Scientist: The target is a CMP/dCMP-type deaminase domain-containing protein, with this sequence: MNERQTKWDRRYVGLAQHVAGWSKDPSTKVGAVLVRPNNSVASTGFNGFPPGHDDSPELYADRGYKYQHVVHAEVNALNFLGSPATGFTLYTSFPCCPNCMEAAGEAGVKRVAFPVIDYAGRDPGWVAEWNQRIDEALEVARRYNIEVRWVDV

The starting design is a 90-residue minibinder: MSRKLTEEERKEIAKKLKEFLEEVAKYADSQGSKYFQLYQIIKSLIRKVEEGEAKVNREYVNSSLYNIALYYPEFKEIIEEKFGIKVKDQ

This is the structural model for those sequences.
Amino acid sequence: MNERQTKWDRRYVGLAQHVAGWSKDPSTKVGAVLVRPNNSVASTGFNGFPPGHDDSPELYADRGYKYQHVVHAEVNALNFLGSPATGFTLYTSFPCCPNCMEAAGEAGVKRVAFPVIDYAGRDPGWVAEWNQRIDEALEVARRYNIEVRWVDV
Amino acid sequence: MSRKLTEEERKEIAKKLKEFLEEVAKYADSQGSKYFQLYQIIKSLIRKVEEGEAKVNREYVNSSLYNIALYYPEFKEIIEEKFGIKVKDQ
């Protein structure tokens, strides 16, 4: 990996982190940026209810309703693109879950990049859950020949 | 305990983290390996310690290592010995 690409990876993970701040979800804020092979931005997404859906805080506070209806940042970015993502890079503000990695692979995404996880001060149960989900997501990436890049931000 | 690390402390901690990274590197042989993630986590921690980021104090380093030892128990003894922290029994 060359120095210029490392700078672009940091830039786009940073953009994904900024986009994450647009999420209305009070507990989980994730952003995603789809980037063409020439490093131009093709799409962005953040987790939230679908366009046109009621976006009230009460619905986000209803855990069952939220889990049923919230769309992940990665899926939103892919949906908003309106075309296949063949050869694109998906930047996210937090490691992809297995389902989002699957969606990226189905869309033709070539690379997924996200920040190195910070373990400091984290609840051990949270760490256990995400280590497991990340391991599963990496196996999905292997099946689709998706290159995974850990970005040190 | 929550005070900023001195330059001498940063050098000592970074040296120990680099030694630990060498042990982890023996396992991190593929993108699909859970040790590849651990390798990246330790490498990032080394950078943060060396650069003297304001949030990186002794508690920050110790809590990160504690979580590593819990979820990669094969490294628990190395972590306890190198860094002088205690990780609760499994």

Where do they meet?

Colleague: Binder helix 2 lies against target Val116, Tyr119, Ile134 and Trp150, while helix 3 follows the target loop from Asp118 to Arg122 and the start of the next helix. The target's Asp118 and Asp152 pair with basic side chains on the binder. All structures and binding effects here are computed, not measured.

Scientist: With the starting design as the baseline, what does Y60M in helix 3 do?

Colleague: Predicted binding is far weaker. Binder Tyr60 rests against target Asp118 and Ala120 and hydrogen-bonds to the aspartate. Methionine has neither the ring nor the hydroxyl, which may explain the loss, though the mutant cannot be placed reliably on the target. Tyr60 stays.

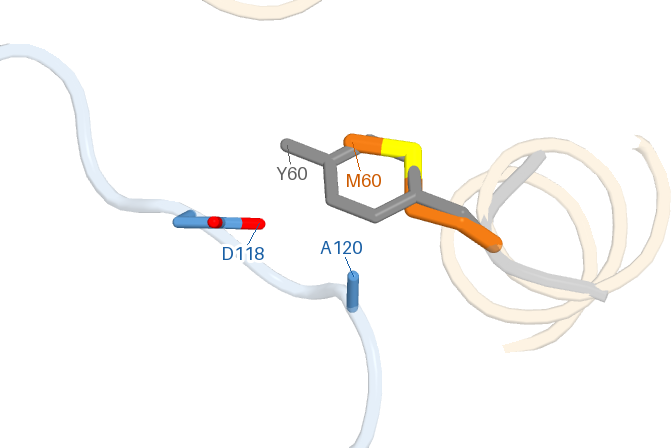
Y60M beside target Asp118 and Ala120, with the old side chain in gray, the new one in orange and target residues in blue. Each close-up shows one of several predicted models, with close polar atoms joined by dashes; the text follows the consensus of the predictions, so the two can differ.

Scientist: What about K55D/Y71F, in a loop and helix 3 respectively?

Colleague: The pair is expected to reduce affinity and is not kept. Binder Lys55 forms a salt bridge with target Asp118, whereas the like-charged Asp55 finds no lasting partner. Binder Tyr71 touches target Pro124, Val127 and Ala128 and hydrogen-bonds to the Pro124 backbone. Phenylalanine loses that bond and sits against Ala128 and Asn131. Either substitution could be responsible.

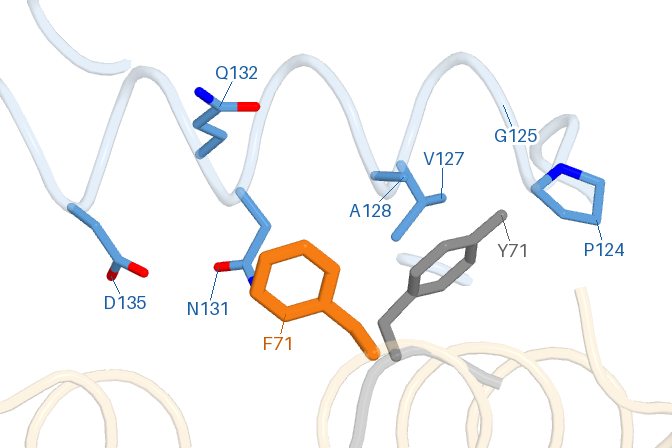
Y71F with target residues including Pro124, Val127, Ala128 and Asn131.

Scientist: How does Q31W/Y71K fare?

Colleague: It is predicted to destabilize the complex. Binder Gln31, in a loop, only grazes target Glu147 and Val148, and tryptophan makes no consistent contact. Lys71 trades the tyrosine's contacts for a salt bridge to target Asp135 and a hydrogen bond to the Asn131 backbone. Other contacts shift too, with binder Gln37 losing its bond to Asn131. The gains apparently fail to cover the losses, and the baseline stands.

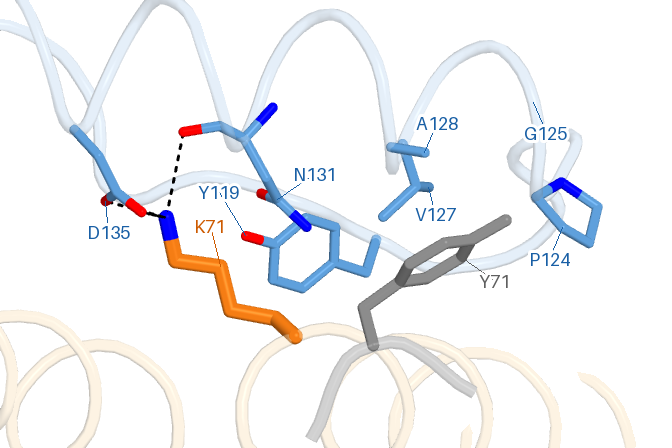
Y71K with target residues including Pro124, Asn131 and Asp135.

Scientist: And K34R, in helix 2?

Colleague: Predicted binding is essentially unchanged. Binder Lys34 hardly reaches target Asp135, while arginine forms a salt bridge with it. Charged groups give up some contact with water when they pair, which may cancel the benefit. Lys34 remains.

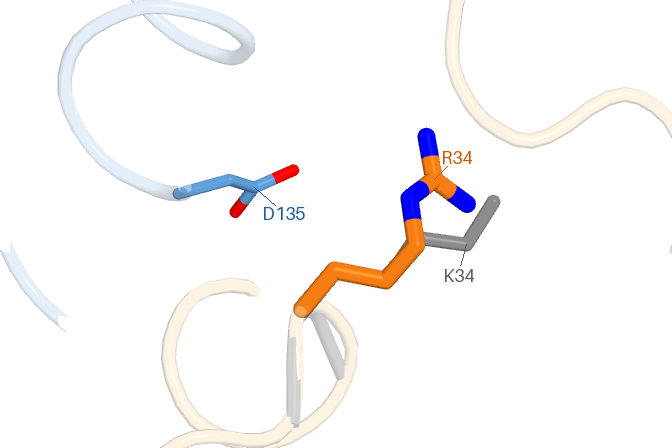
K34R beside target Asp135.

Scientist: Further along that helix, what happens with R47Q/K48A?

Colleague: This mutant is predicted to weaken binding sharply. In the baseline, binder Arg47 forms a salt bridge with target Asp152, and binder Lys48 does so with Asp118. With both charges gone, no dependable binding arrangement emerges. That suggests matching the target's negative charge matters here, although the two contributions cannot be separated. Both basic residues stay.

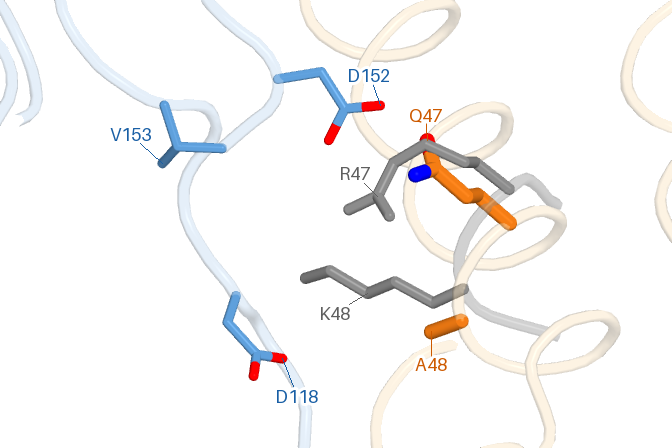
R47Q/K48A with target Asp118, Asp152 and Val153.

Scientist: What does R47Y/N67W give?

Colleague: It is computed to be highly unfavorable and is set aside. Tyrosine cannot reproduce the salt bridge to target Asp152. In helix 3, binder Asn67 hydrogen-bonds to the backbone of target Tyr119 and Arg122 and nestles against Tyr119 and Val127, where tryptophan may be too bulky. The mutant's placement is too uncertain to show which change matters more.

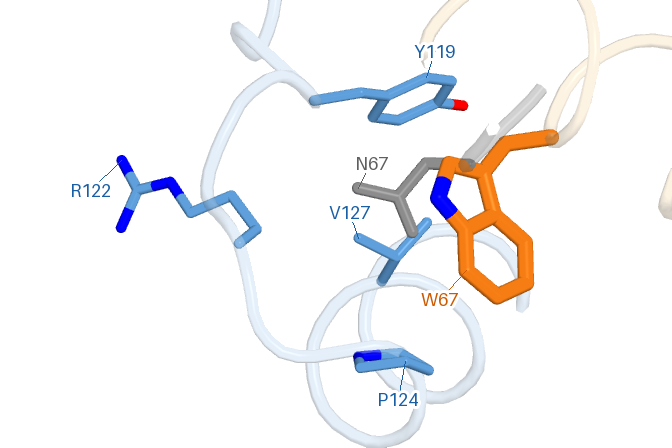
N67W among target Tyr119, Arg122, Pro124 and Val127.

Scientist: How about Q37W/I41V, both in helix 2?

Colleague: Predicted binding is weaker, so neither is carried forward. Binder Gln37 lies against target Ile134 and Trp150 and hydrogen-bonds to Asn131. Tryptophan loses that bond but keeps the packing, reaches target Val116 and Ile117, and bonds to Tyr119. Binder Val41 touches Val116 and Tyr119, as isoleucine does. These broader contacts offer no clear explanation for the result.

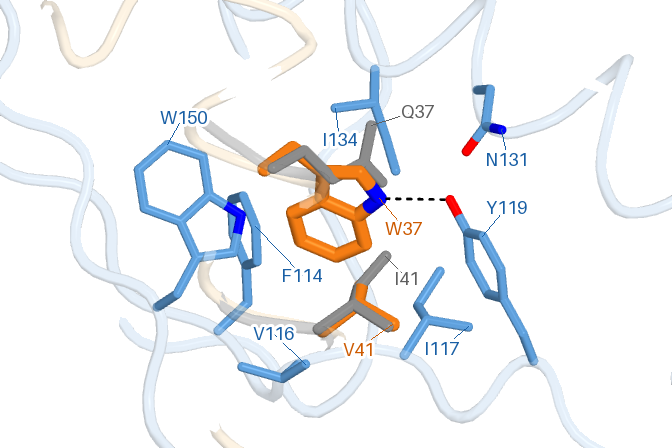
Q37W/I41V with target residues including Val116, Tyr119, Asn131 and Trp150.

Scientist: And Q37R on its own?

Colleague: That is expected to enhance affinity. Arginine preserves the hydrogen bond to target Asn131 and the contacts with Ile134 and Trp150, and adds a salt bridge to Asp135. A long hydrocarbon stem with a charged tip seems to suit a nonpolar patch bordered by an acid. This mutant becomes the baseline.

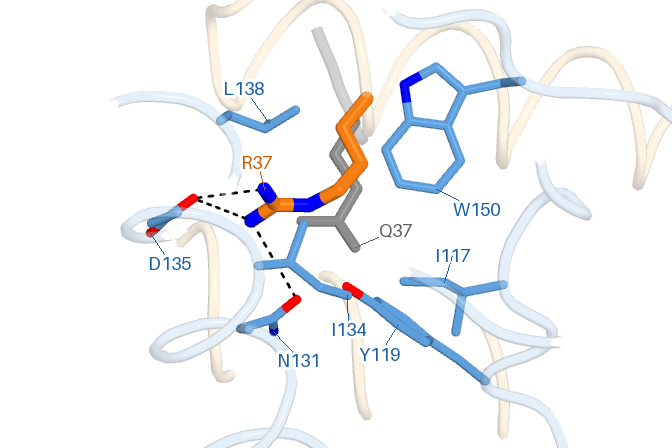
Q37R with target residues including Asn131, Ile134, Asp135 and Trp150.

Scientist: On that baseline, what does S64A in helix 3 do?

Colleague: It is computed to be about neutral. Binder Ser64 now touches only target Ala120, and alanine reaches Tyr119 as well. Meanwhile binder Arg37 loses its hydrogen bond to target Asn131, so the changes may offset each other. Alanine is not adopted.

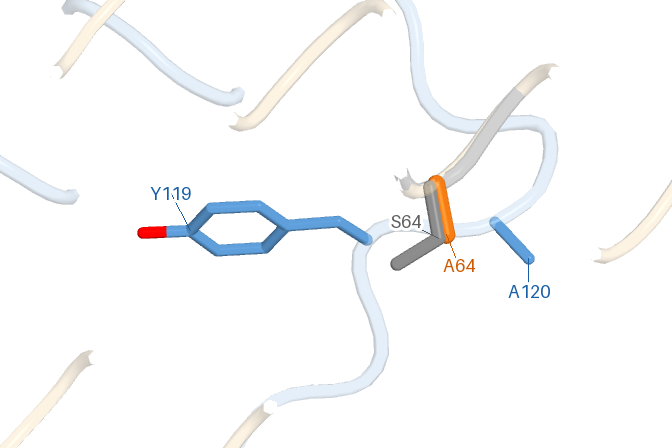
S64A beside target Tyr119 and Ala120.

Scientist: What is the effect of N67S?

Colleague: The substitution is predicted to weaken binding. Serine still touches target Tyr119, but it loses the Val127 contact and the bonds to the Tyr119 and Arg122 backbone. Although polar, it is probably too short to reach what the asparagine amide does. The binder keeps Asn67.

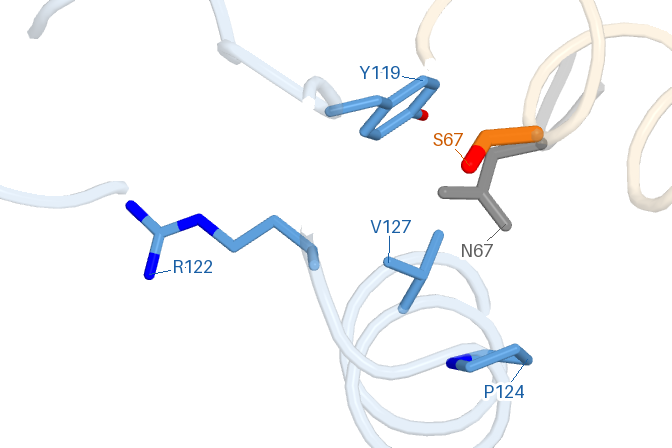
N67S with target Tyr119, Arg122, Pro124 and Val127.

Scientist: Back at binder position 37, how does R37M compare?

Colleague: Expected affinity is about the same. Methionine retains the contacts with target Ile134 and Trp150 but gives up the polar links to Asn131 and Asp135, while binder Ser64 gains contact with target Tyr119. The salt bridge therefore looks dispensable, and a flexible chain covering the nonpolar patch may serve equally well. Arg37 stays in the baseline.

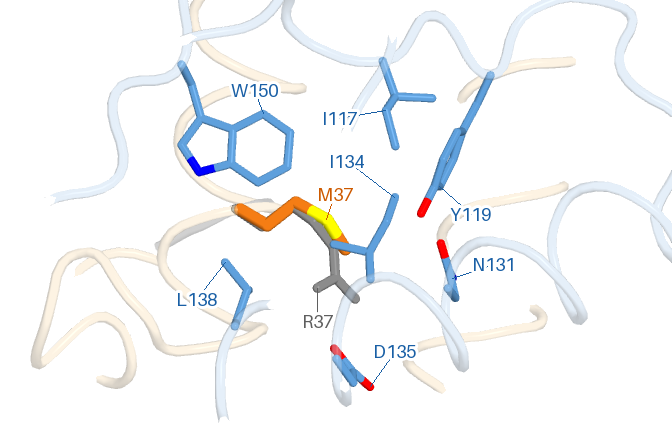
R37M near target Asn131, Ile134, Asp135 and Trp150.

Scientist: What comes of S64V/Y71S in helix 3?

Colleague: Together they are predicted to stabilize the complex. Valine meets target Tyr119 as well as Ala120, presenting more nonpolar surface than serine. Binder Tyr71 touches only target Ala128 in this baseline, and Ser71 exchanges that for a hydrogen bond to Asn131. Helix 2 also gains contacts, with binder Arg37, Gln40 and Ile41 meeting target Asn131, Val116 and Ile117 respectively. The binder may be settling more snugly, but neither substitution can take sole credit. Both enter the baseline.

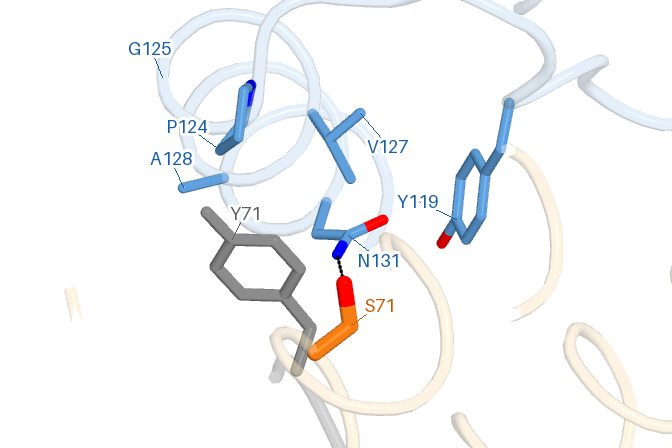
Y71S with target residues including Pro124, Ala128 and Asn131.

Scientist: What about G32Y, in the loop before helix 2?

Colleague: Predicted binding is stronger. Binder Gly32 has no side chain and merely brushes target Leu138. Tyrosine lies against Leu138, Ala141, Arg142 and Val148 and hydrogen-bonds to the backbone of target Ile146. Binder Arg37 and Ile41 lose their newly added packing, but covering this patch with a ring and anchoring it with a polar bond probably outweighs that. Tyr32 joins the baseline.

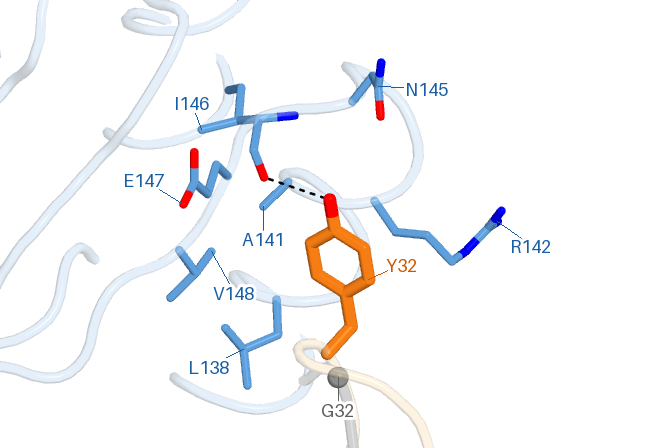
G32Y among target residues including Leu138, Ala141, Arg142, Ile146 and Val148.

Scientist: How does N67I turn out?

Colleague: There is no appreciable change in predicted binding. Isoleucine loses the bonds to the target backbone, but it keeps contact with Tyr119 and Val127 and adds Pro124. Nonpolar packing may replace the hydrogen bonds in a way the smaller serine cannot. The baseline retains Asn67.

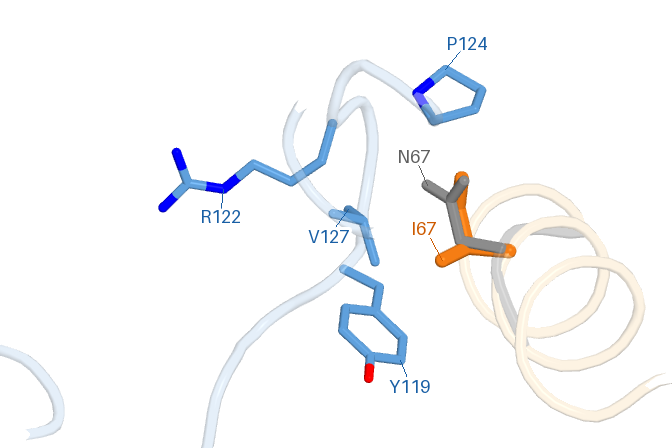
N67I beside target Tyr119, Arg122, Pro124 and Val127.

Scientist: And Q31I, next to binder Tyr32?

Colleague: It is expected to leave affinity much as it is. In this baseline, binder Gln31 hydrogen-bonds to the backbone of target Val148, while isoleucine makes only glancing contact with that residue. The bond appears to contribute little overall. The substitution is not carried forward.

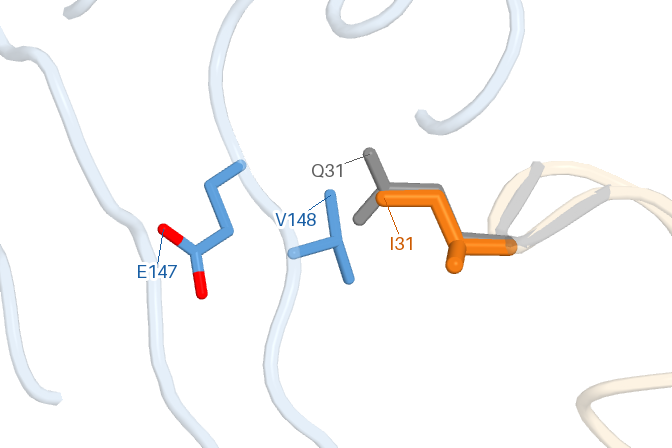
Q31I next to target Glu147 and Val148.

Scientist: What does I41Y do in helix 2?

Colleague: It is computed to be unfavorable. Binder Ile41 sits against target Val116 and Tyr119. Tyrosine also reaches Ile117 and Asp118, hydrogen-bonding to Asp118 and the Tyr119 backbone, and binder Arg37 gains a bond to Tyr119. However, binder Gln40 and Ser44 lose contact with target Val116, and binder Val64 with Tyr119. The larger ring may gain its contacts by prying its neighbors away. Ile41 stays.

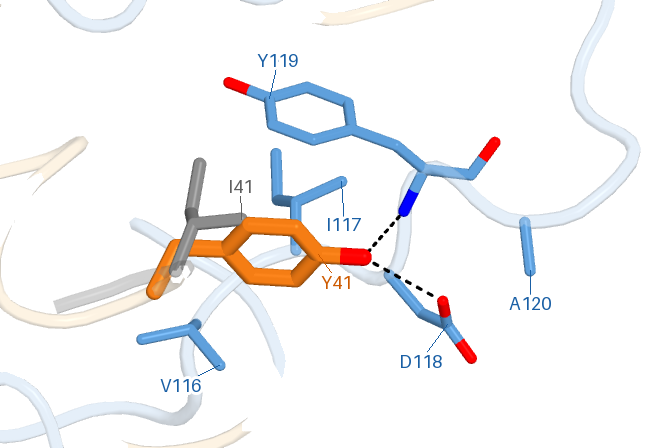
I41Y with target Val116, Ile117, Asp118, Tyr119 and Ala120.

Scientist: Which design is best overall?

Colleague: The one carrying G32Y/Q37R/S64V/Y71S. Its predicted binding is far stronger than the starting design's, and its interface is modelled with confidence. Its sequence is: MSRKLTEEERKEIAKKLKEFLEEVAKYADSQYSKYFRLYQIIKSLIRKVEEGEAKVNREYVNSVLYNIALSYPEFKEIIEEKFGIKVKDQ

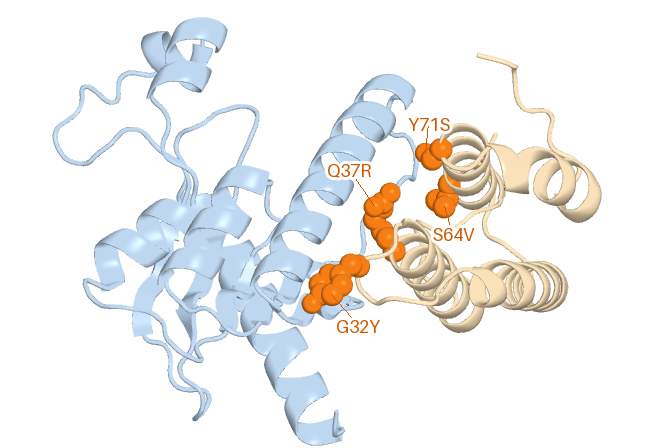
The whole final complex, with the target in pale blue, the binder in pale orange and the side chains changed by G32Y/Q37R/S64V/Y71S as orange spheres.

Scientist: So what does this target want from a binder?

Colleague: The predictions favor tyrosine at binder position 32 to cover the target patch around Leu138 and Val148, and a long, flexible arginine or methionine at 37 over target Ile134 and Trp150. Around target Tyr119, they favor isoleucine at binder position 41 and a medium-sized residue at 67, either asparagine for backbone bonds or isoleucine for packing. Nonpolar Val64 and small, polar Ser71 are supported as a pair. For the target's Asp118 and Asp152, they favor keeping binder Tyr60 and the positive pair Arg47 and Lys48.

They argue against neutralizing that pair, and against methionine at 60, serine at 67 or tyrosine at 41. Tryptophan at 37 or 67 is also suspect, though each appears only alongside another substitution. An added contact seems most useful when it covers free target surface and leaves the neighboring packing largely intact.